Q: The target is a DUF3024 domain-containing protein from Gammaproteobacteria.

Target sequence: MSFEGFMAISEFEVFKVEKAAKQFCLNKNNPFPPEQLYIDYRMEDQTLYFLEVRPKWDDPTLKTEFPVAKFIYIKKDKVWKLYWPRQNSKWQQYAPDGINQHLEPLFKIVSEDLKGCFWG

Starting binder: QISIAEARSQFRRYKRYARDYYPYKYLRLLKKAKDVKEAFKAYIEVEKEFEKSMDEVLEKLYKLLQ

Predicted structure:
Amino acid sequence: MSFEGFMAISEFEVFKVEKAAKQFCLNKNNPFPPEQLYIDYRMEDQTLYFLEVRPKWDDPTLKTEFPVAKFIYIKKDKVWKLYWPRQNSKWQQYAPDGINQHLEPLFKIVSEDLKGCFWG
Amino acid sequence: QISIAEARSQFRRYKRYARDYYPYKYLRLLKKAKDVKEAFKAYIEVEKEFEKSMDEVLEKLYKLLQ
Repeated sequence: MSFEGFMAISEFEVFKVEKAAKQFCLNKNNPFPPEQLYIDYRMEDQTLYFLEVRPKWDDPTLKTEFPVAKFIYIKKDKVWKLYWPRQNSKWQQYAPDGINQHLEPLFKIVSEDLKGCFWG
Repeated sequence: QISIAEARSQFRRYKRYARDYYPYKYLRLLKKAKDVKEAFKAYIEVEKEFEKSMDEVLEKLYKLLQ
């Protein structure tokens, strides 16, 4: 197993990603009652997820999570790739502008959702 | 401050969620209703809550457009 095969994005870069993701979630949660639905994030290795959390329909004391967006960092190319969830539980890469060195333009794509991929 | 595209997508998101949430809330209340008057009261309360919720989300999104 090569030394380069274990190299993920740095802890400092992860911290910056999580800070941006937290701010995105705060902005998206502002207009809605938080006890009804909210957006959260999860960072796993080189992948950032946004999810929507809602109460379960049959027991509102329990929560369920729905995928919203996925961003995969490609270290070789130093870019993020944006994915959206298809109905068949598959992630599809966003086109044509779903690749960027920076997350902020990709976050804007998700926020505006001009093709209806992320928010329906 | 958000764009109009962002406000429209966020309201669409809330409408989709509310379309499931409020009918299910009514069904839960209906299970507890002892007679037809309690069932109709539950319907009225859920409809009032739904309309109020939609108005509040629209108002918050409108304020963010600035």

None of these binders has been made or tested, so all structures and outcomes are predictions.

The first variant carries S3T and Y17V. Binder Ser3 hydrogen-bonds to target Glu112, while Tyr17 touches target Gln36, Leu37 and Arg54. How does it bind compared with the start?

A: It is predicted to bind far more tightly and becomes the incumbent. Val17 keeps target Leu37 and Arg54 but releases Gln36, which binder Tyr14 and Tyr22 now lean against. Thr3 has no lasting contact. A compact residue at 17 may seat the helix better, though neither mutation is isolated.

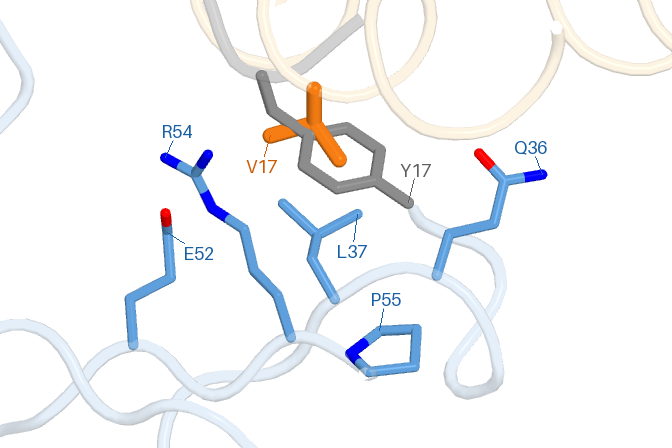
Y17V near target Gln36, Leu37 and Arg54, with the old side chain gray, the new one orange and target residues blue. Each close-up shows one of several predicted models, with close polar atoms joined by dashes; the text goes by what most predictions agree on, which may be fewer bonds.

Q: Binder Glu6 hydrogen-bonds to target Ser111 and Glu112, and Ser9 grazes target Trp119. Do E6A and S9R leave affinity intact?

A: No, predicted affinity drops. Arg9 gains a salt bridge to target Asp113, but Ala6 loses touch with the target. The new charge pair may not repay the lost hydrogen bonds.

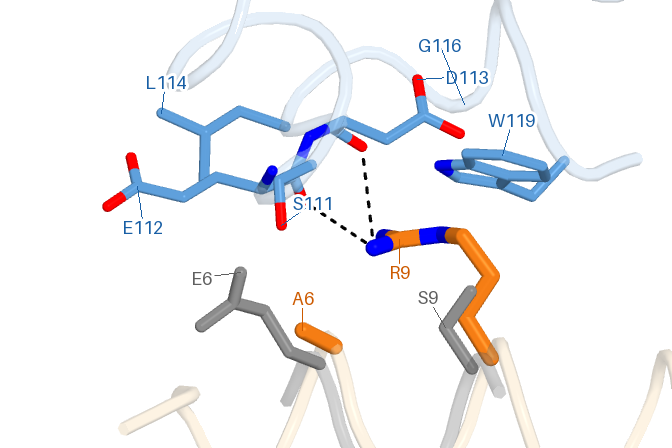
S9R and E6A near target Ser111, Glu112 and Asp113.

Q: Binder Arg13 forms a salt bridge with target Glu52 and touches Trp119; Val17 meets target Leu37 and Arg54. Which binds more tightly, the variant with R13Y and V17A or the incumbent?

A: The incumbent, by a large predicted margin. Tyr13 reaches target Phe32, Leu37 and Ile39 and hydrogen-bonds to Glu52, while Ala17 loses target Arg54. The ring may be too bulky, or the alanine too small.

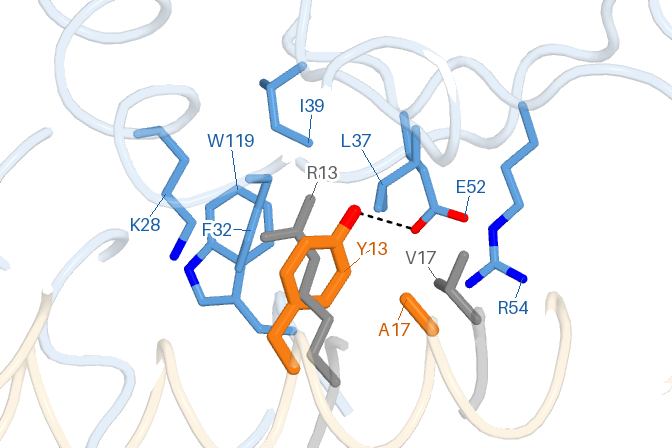
R13Y and V17A near target Phe32, Leu37, Glu52 and Arg54.

Q: Binder Ser53 hydrogen-bonds to target Gln36, and Lys60 rests against target Pro31. Do S53R and K60L compromise recognition?

A: Yes, severely in the prediction. Arg53 meets target Pro33 instead, and Leu60 touches target Asn30 and Pro31. The binder shifts, and its Tyr14 also loses a hydrogen bond to target Gln36. Either mutation could be unseating it.

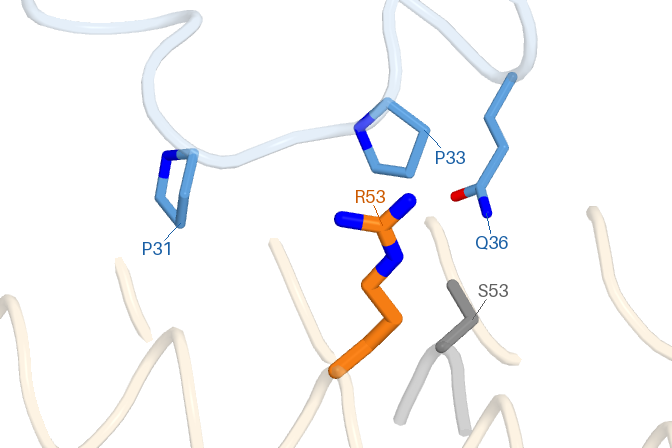
S53R near target Pro31, Pro33 and Gln36.

Q: R13L replaces the arginine at target Glu52 and Trp119, and Y24D replaces a ring lying against target Trp57. Is the pair a gain or a loss?

A: Seemingly a wash in the prediction, so the incumbent stays. Leu13 nestles among target Phe32, Leu37 and Trp119, and Asp24 hydrogen-bonds to target Trp57. Hydrophobic contact may offset the missing salt bridge.

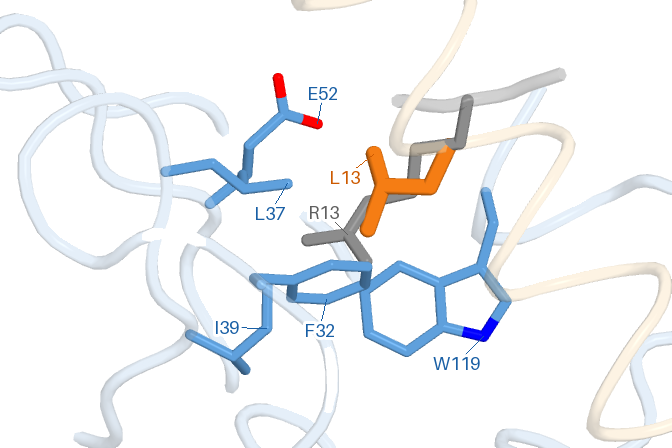
R13L near target Phe32, Leu37 and Trp119.

Q: Binder Arg28 hydrogen-bonds to the backbone of target Trp57 and touches target Pro60. How does the R28D variant bind compared with the incumbent?

A: It is expected to bind far more weakly. Asp28 makes no persistent contact. It is probably too short to reach this patch, and nearby target Asp58 may repel it.

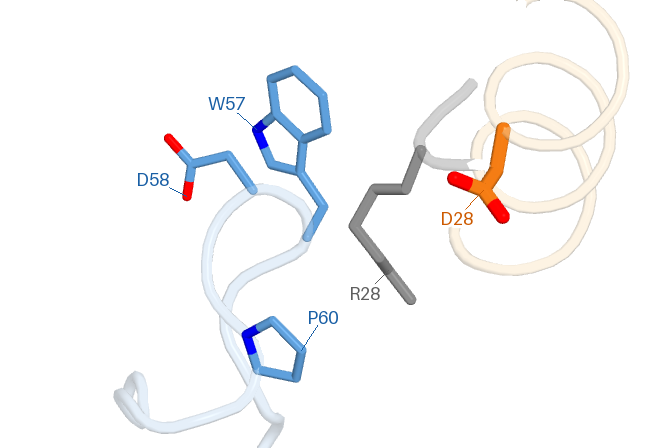
R28D near target Trp57, Asp58 and Pro60.

Q: Binder Gln10 touches target Phe32, and Tyr21 lies against target Gln36 and Pro55. Do Q10L and Y21L leave affinity intact?

A: No, predicted affinity falls sharply. The binder cannot be placed reliably, so there are no new contacts to explain the loss.

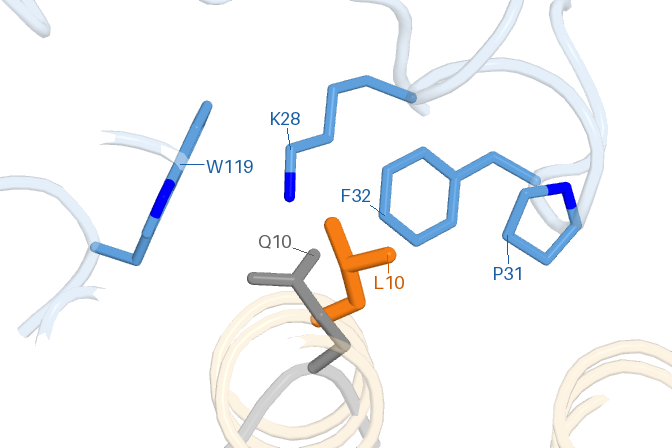
Q10L near target Lys28, Pro31 and Phe32.

Q: R13E reverses the charge facing target Glu52, and V17K replaces the valine against target Leu37 and Arg54. Which binds more tightly, this variant or the incumbent?

A: The predictions strongly favor the incumbent. The variant's placement is uncertain, but repulsion is plausible: in the old arrangement, Glu13 would face a negative side chain and Lys17 a positive one.

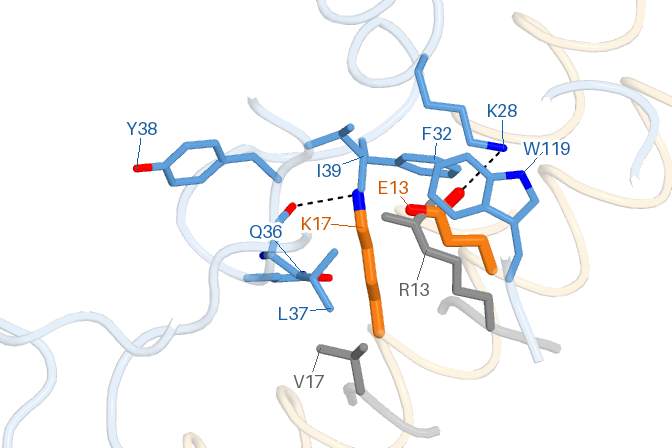
R13E and V17K near target Phe32, Leu37 and Trp119.

Q: Binder Val17 touches target Leu37 and Arg54, and Tyr22 hydrogen-bonds to target Gln36. Do V17I and Y22F compromise recognition?

A: Yes, modelled recognition suffers greatly. Ile17 retains only target Leu37, and Phe22, lacking the hydroxyl, lets go of target Gln36. That lost bond may matter, although the larger residue at 17 could share the blame.

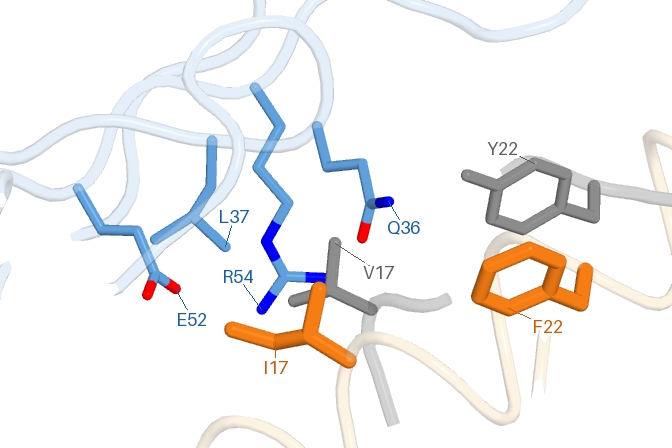
V17I and Y22F near target Gln36, Leu37 and Arg54.

Q: Y22N alone replaces that same partner of target Gln36. Is it a gain or a loss?

A: A large predicted loss. Asn22 finds no stable partner, the binder moves, and its Tyr14 parts from target Pro33 and Gln36. Polarity alone seems insufficient without tyrosine's reach.

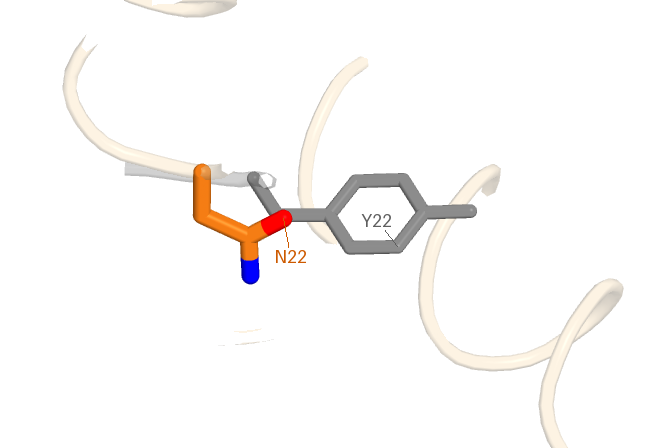
Y22N, with the old binder overlaid on the new pose and no target residue near enough to draw.

Q: R13K keeps the positive charge where arginine meets target Glu52 and Trp119. How does this variant compare with the incumbent?

A: It is predicted to bind far more weakly. Lys13 keeps both partners, so its contacts do not readily explain this. It does approach the like charge of target Arg54, and binder Val57 and Leu64 lose target Phe32 and Pro31, respectively, which may contribute.

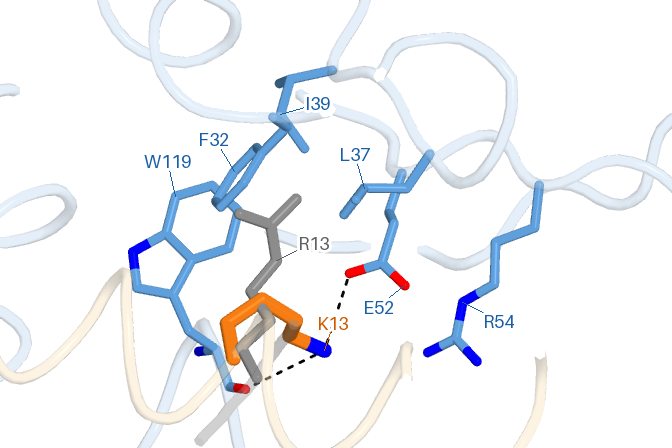
R13K near target Glu52, Arg54 and Trp119.

Q: Binder Gln10 contacts target Phe32, and Lys60 contacts target Pro31. Does affinity survive Q10V and K60N?

A: No, computed affinity drops steeply. Val10 touches target Pro31 and Phe32, but Asn60 only brushes the target, and binder Arg13 loses its salt bridge. A branched residue at 10 or a shorter one at 60 may disturb the fit.

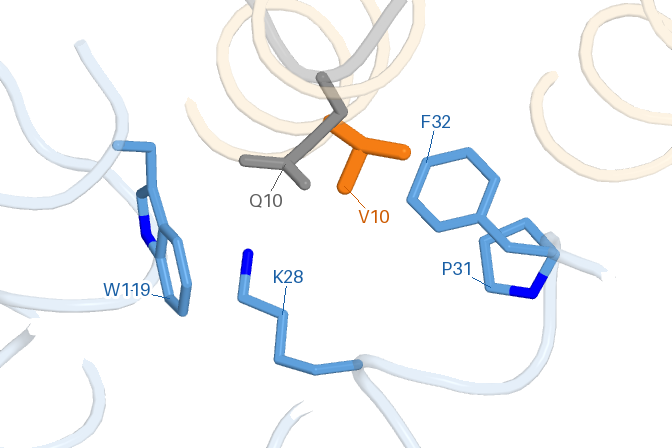
Q10V near target Lys28, Pro31 and Phe32.

Q: Binder Glu6 hydrogen-bonds to target Ser111 and Glu112, and Val57 touches target Phe32. Which binds more tightly, the variant with E6H and V57M or the incumbent?

A: The incumbent is predicted to, by far. His6 keeps only target Ser111, while Met57 spreads across target Pro31 and Phe32. Binder Tyr22 loses its hydrogen bond to target Gln36, suggesting that the disturbance extends beyond the mutated sites.

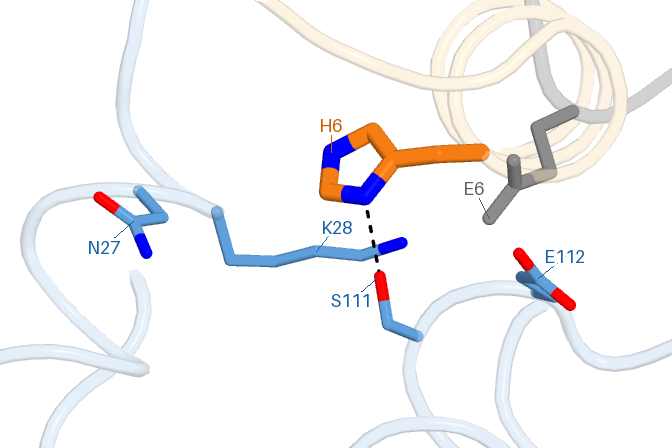
E6H near target Lys28, Ser111 and Glu112.

Q: Binder Lys31 has no regular partner on the target, while Lys60 meets target Pro31. Do K31Q and K60P compromise recognition?

A: Yes, predicted recognition is much poorer. Neither new residue engages the target, and the binder shifts. Proline lacks the backbone hydrogen that helical bonding needs, so it probably distorts the second helix.

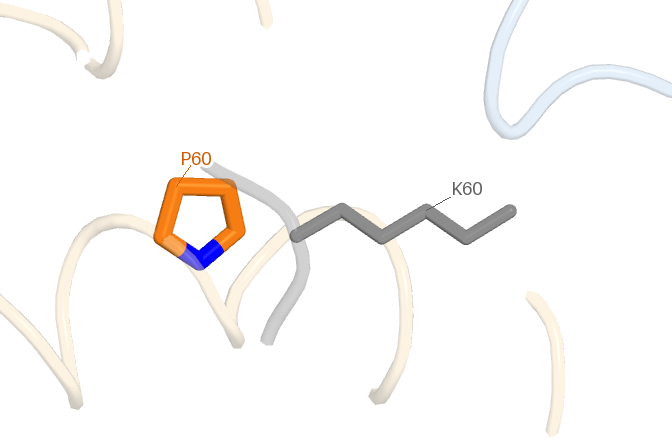
K60P, with the old binder superimposed on the new pose and no target residue within drawing range.

Q: Q10S shortens the side chain beside target Phe32. Is that a gain or a loss?

A: A predicted gain, and this variant becomes the incumbent. Ser10 still touches target Phe32 and adds a hydrogen bond to target Lys28. A small polar group seems to suit the space between them.

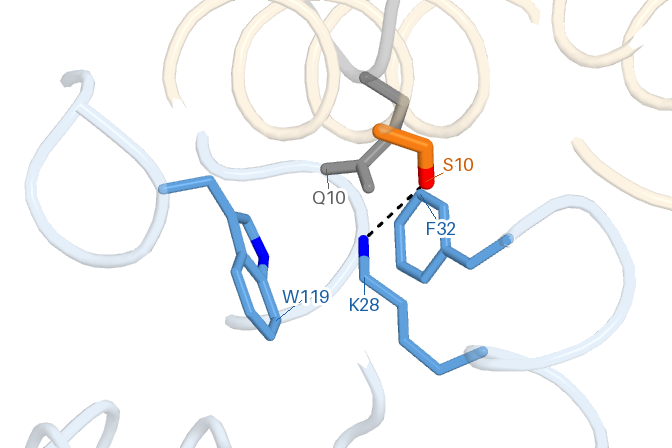
Q10S near target Lys28, Phe32 and Trp119.

Q: Binder Arg28 now lies against target Trp57 and forms a salt bridge with target Asp58. How does an R28D variant of this incumbent bind?

A: Far more weakly, the prediction says. Asp28 loses both partners, with no contact changes elsewhere. That supports a need for length and positive charge here.

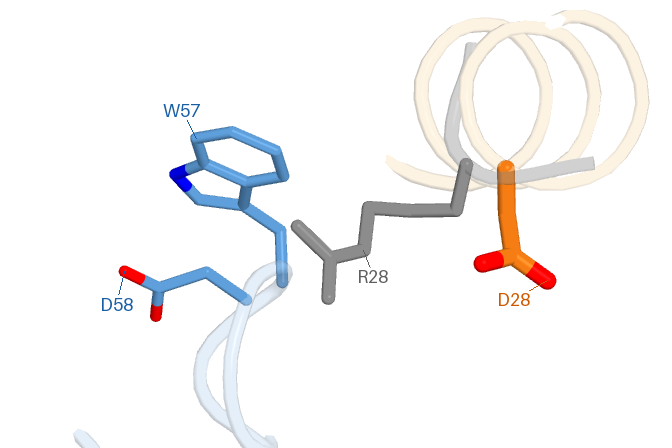
R28D near target Trp57 and Asp58.

Q: Binder Ser10 meets target Lys28 and Phe32, while Arg13 engages target Glu52 and Trp119, close to Arg54. Do S10N and R13L leave affinity intact?

A: Yes, predicted affinity is about the same, and the incumbent stays. Asn10 keeps serine's partners, and Leu13 contacts target Phe32, Leu37 and Trp119. Binder Arg16 takes over the salt bridge to target Glu52, which may make Arg13 dispensable.

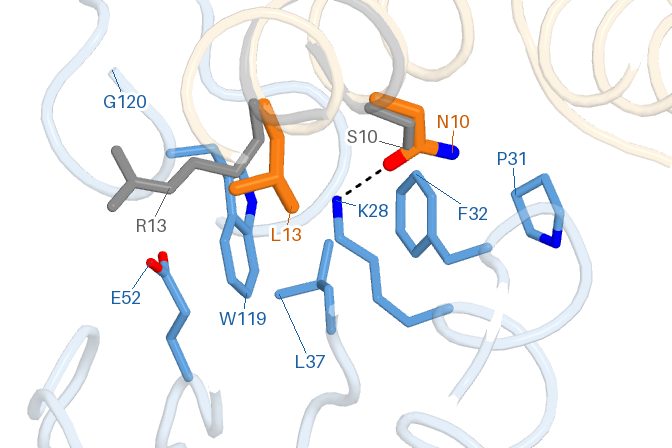
R13L and S10N near target Lys28, Phe32, Leu37 and Trp119.

Q: K60Y replaces the lysine against target Pro31. Which binds more tightly, this variant or the incumbent?

A: The incumbent, by a wide computed margin. Tyr60 touches target Asn30 as well as Pro31, but binder Tyr14 loses target Gln36. The ring may gain local contact at the expense of the wider fit.

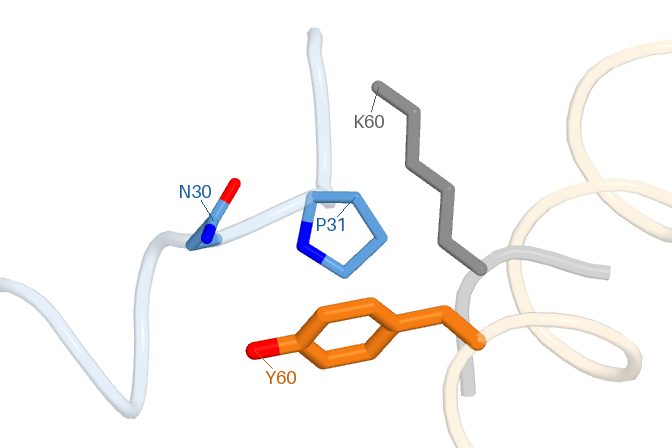
K60Y near target Asn30 and Pro31.

Q: Binder Arg13 pairs with target Glu52, and Asp20 with target Arg54. Are R13L and D20E together a gain or a loss?

A: A predicted gain, and both are kept. Leu13 sits among target Phe32, Leu37 and Trp119, binder Arg16 picks up target Glu52, and Glu20 preserves the salt bridge to target Arg54. Since R13L is neutral in its other pairings, glutamate's extra reach may help, but no variant tests D20E alone.

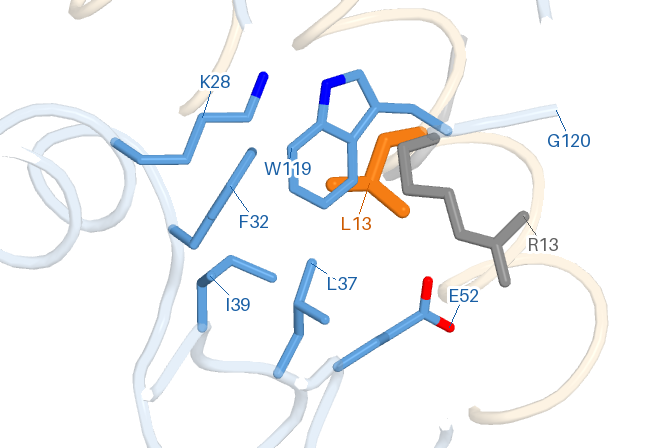
R13L near target Phe32, Leu37, Glu52 and Trp119.

Q: Which design is best overall?

A: The one carrying S3T, Q10S, R13L, Y17V and D20E. It is predicted to bind far better than the start, with a confidently modelled interface.

Its sequence: QITIAEARSSFRLYKRVAREYYPYKYLRLLKKAKDVKEAFKAYIEVEKEFEKSMDEVLEKLYKLLQ

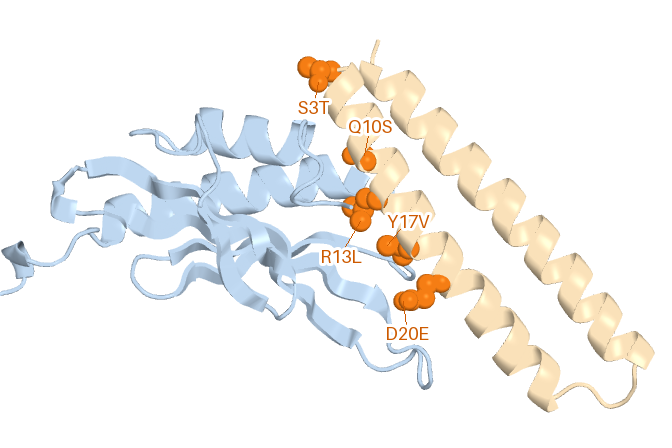
The whole final complex, with the target pale blue, the binder pale orange and side chains that differ from the start as orange spheres.

Q: What does this target want from a binder?

A: The predictions favor a first helix with modest hydrophobic side chains at its center: Leu13 against target Phe32, Leu37 and Trp119, and Val17 against target Leu37 and Arg54. Arginine also serves at 13. Binder Tyr14, Tyr21 and Tyr22 surround target Gln36, and many losing variants give up some of those contacts.

Around that center, they favor a small polar residue at 10 for target Lys28, and complementary charges: binder Glu6 with target Lys108, Arg12 with target Asp113, Arg16 with target Glu52, and Glu20 with target Arg54. Binder Arg28 supplies the reach to target Trp57, while Val57, Lys60 and Leu61 on the second helix cover target Pro31.

Single mutations argue against lysine at 13, asparagine at 22, aspartate at 28 and tyrosine at 60. Paired ones caution, less decisively, against hydrophobic residues at 10, replacing Glu6, proline in the second helix, and charges that repel target Glu52 or Arg54.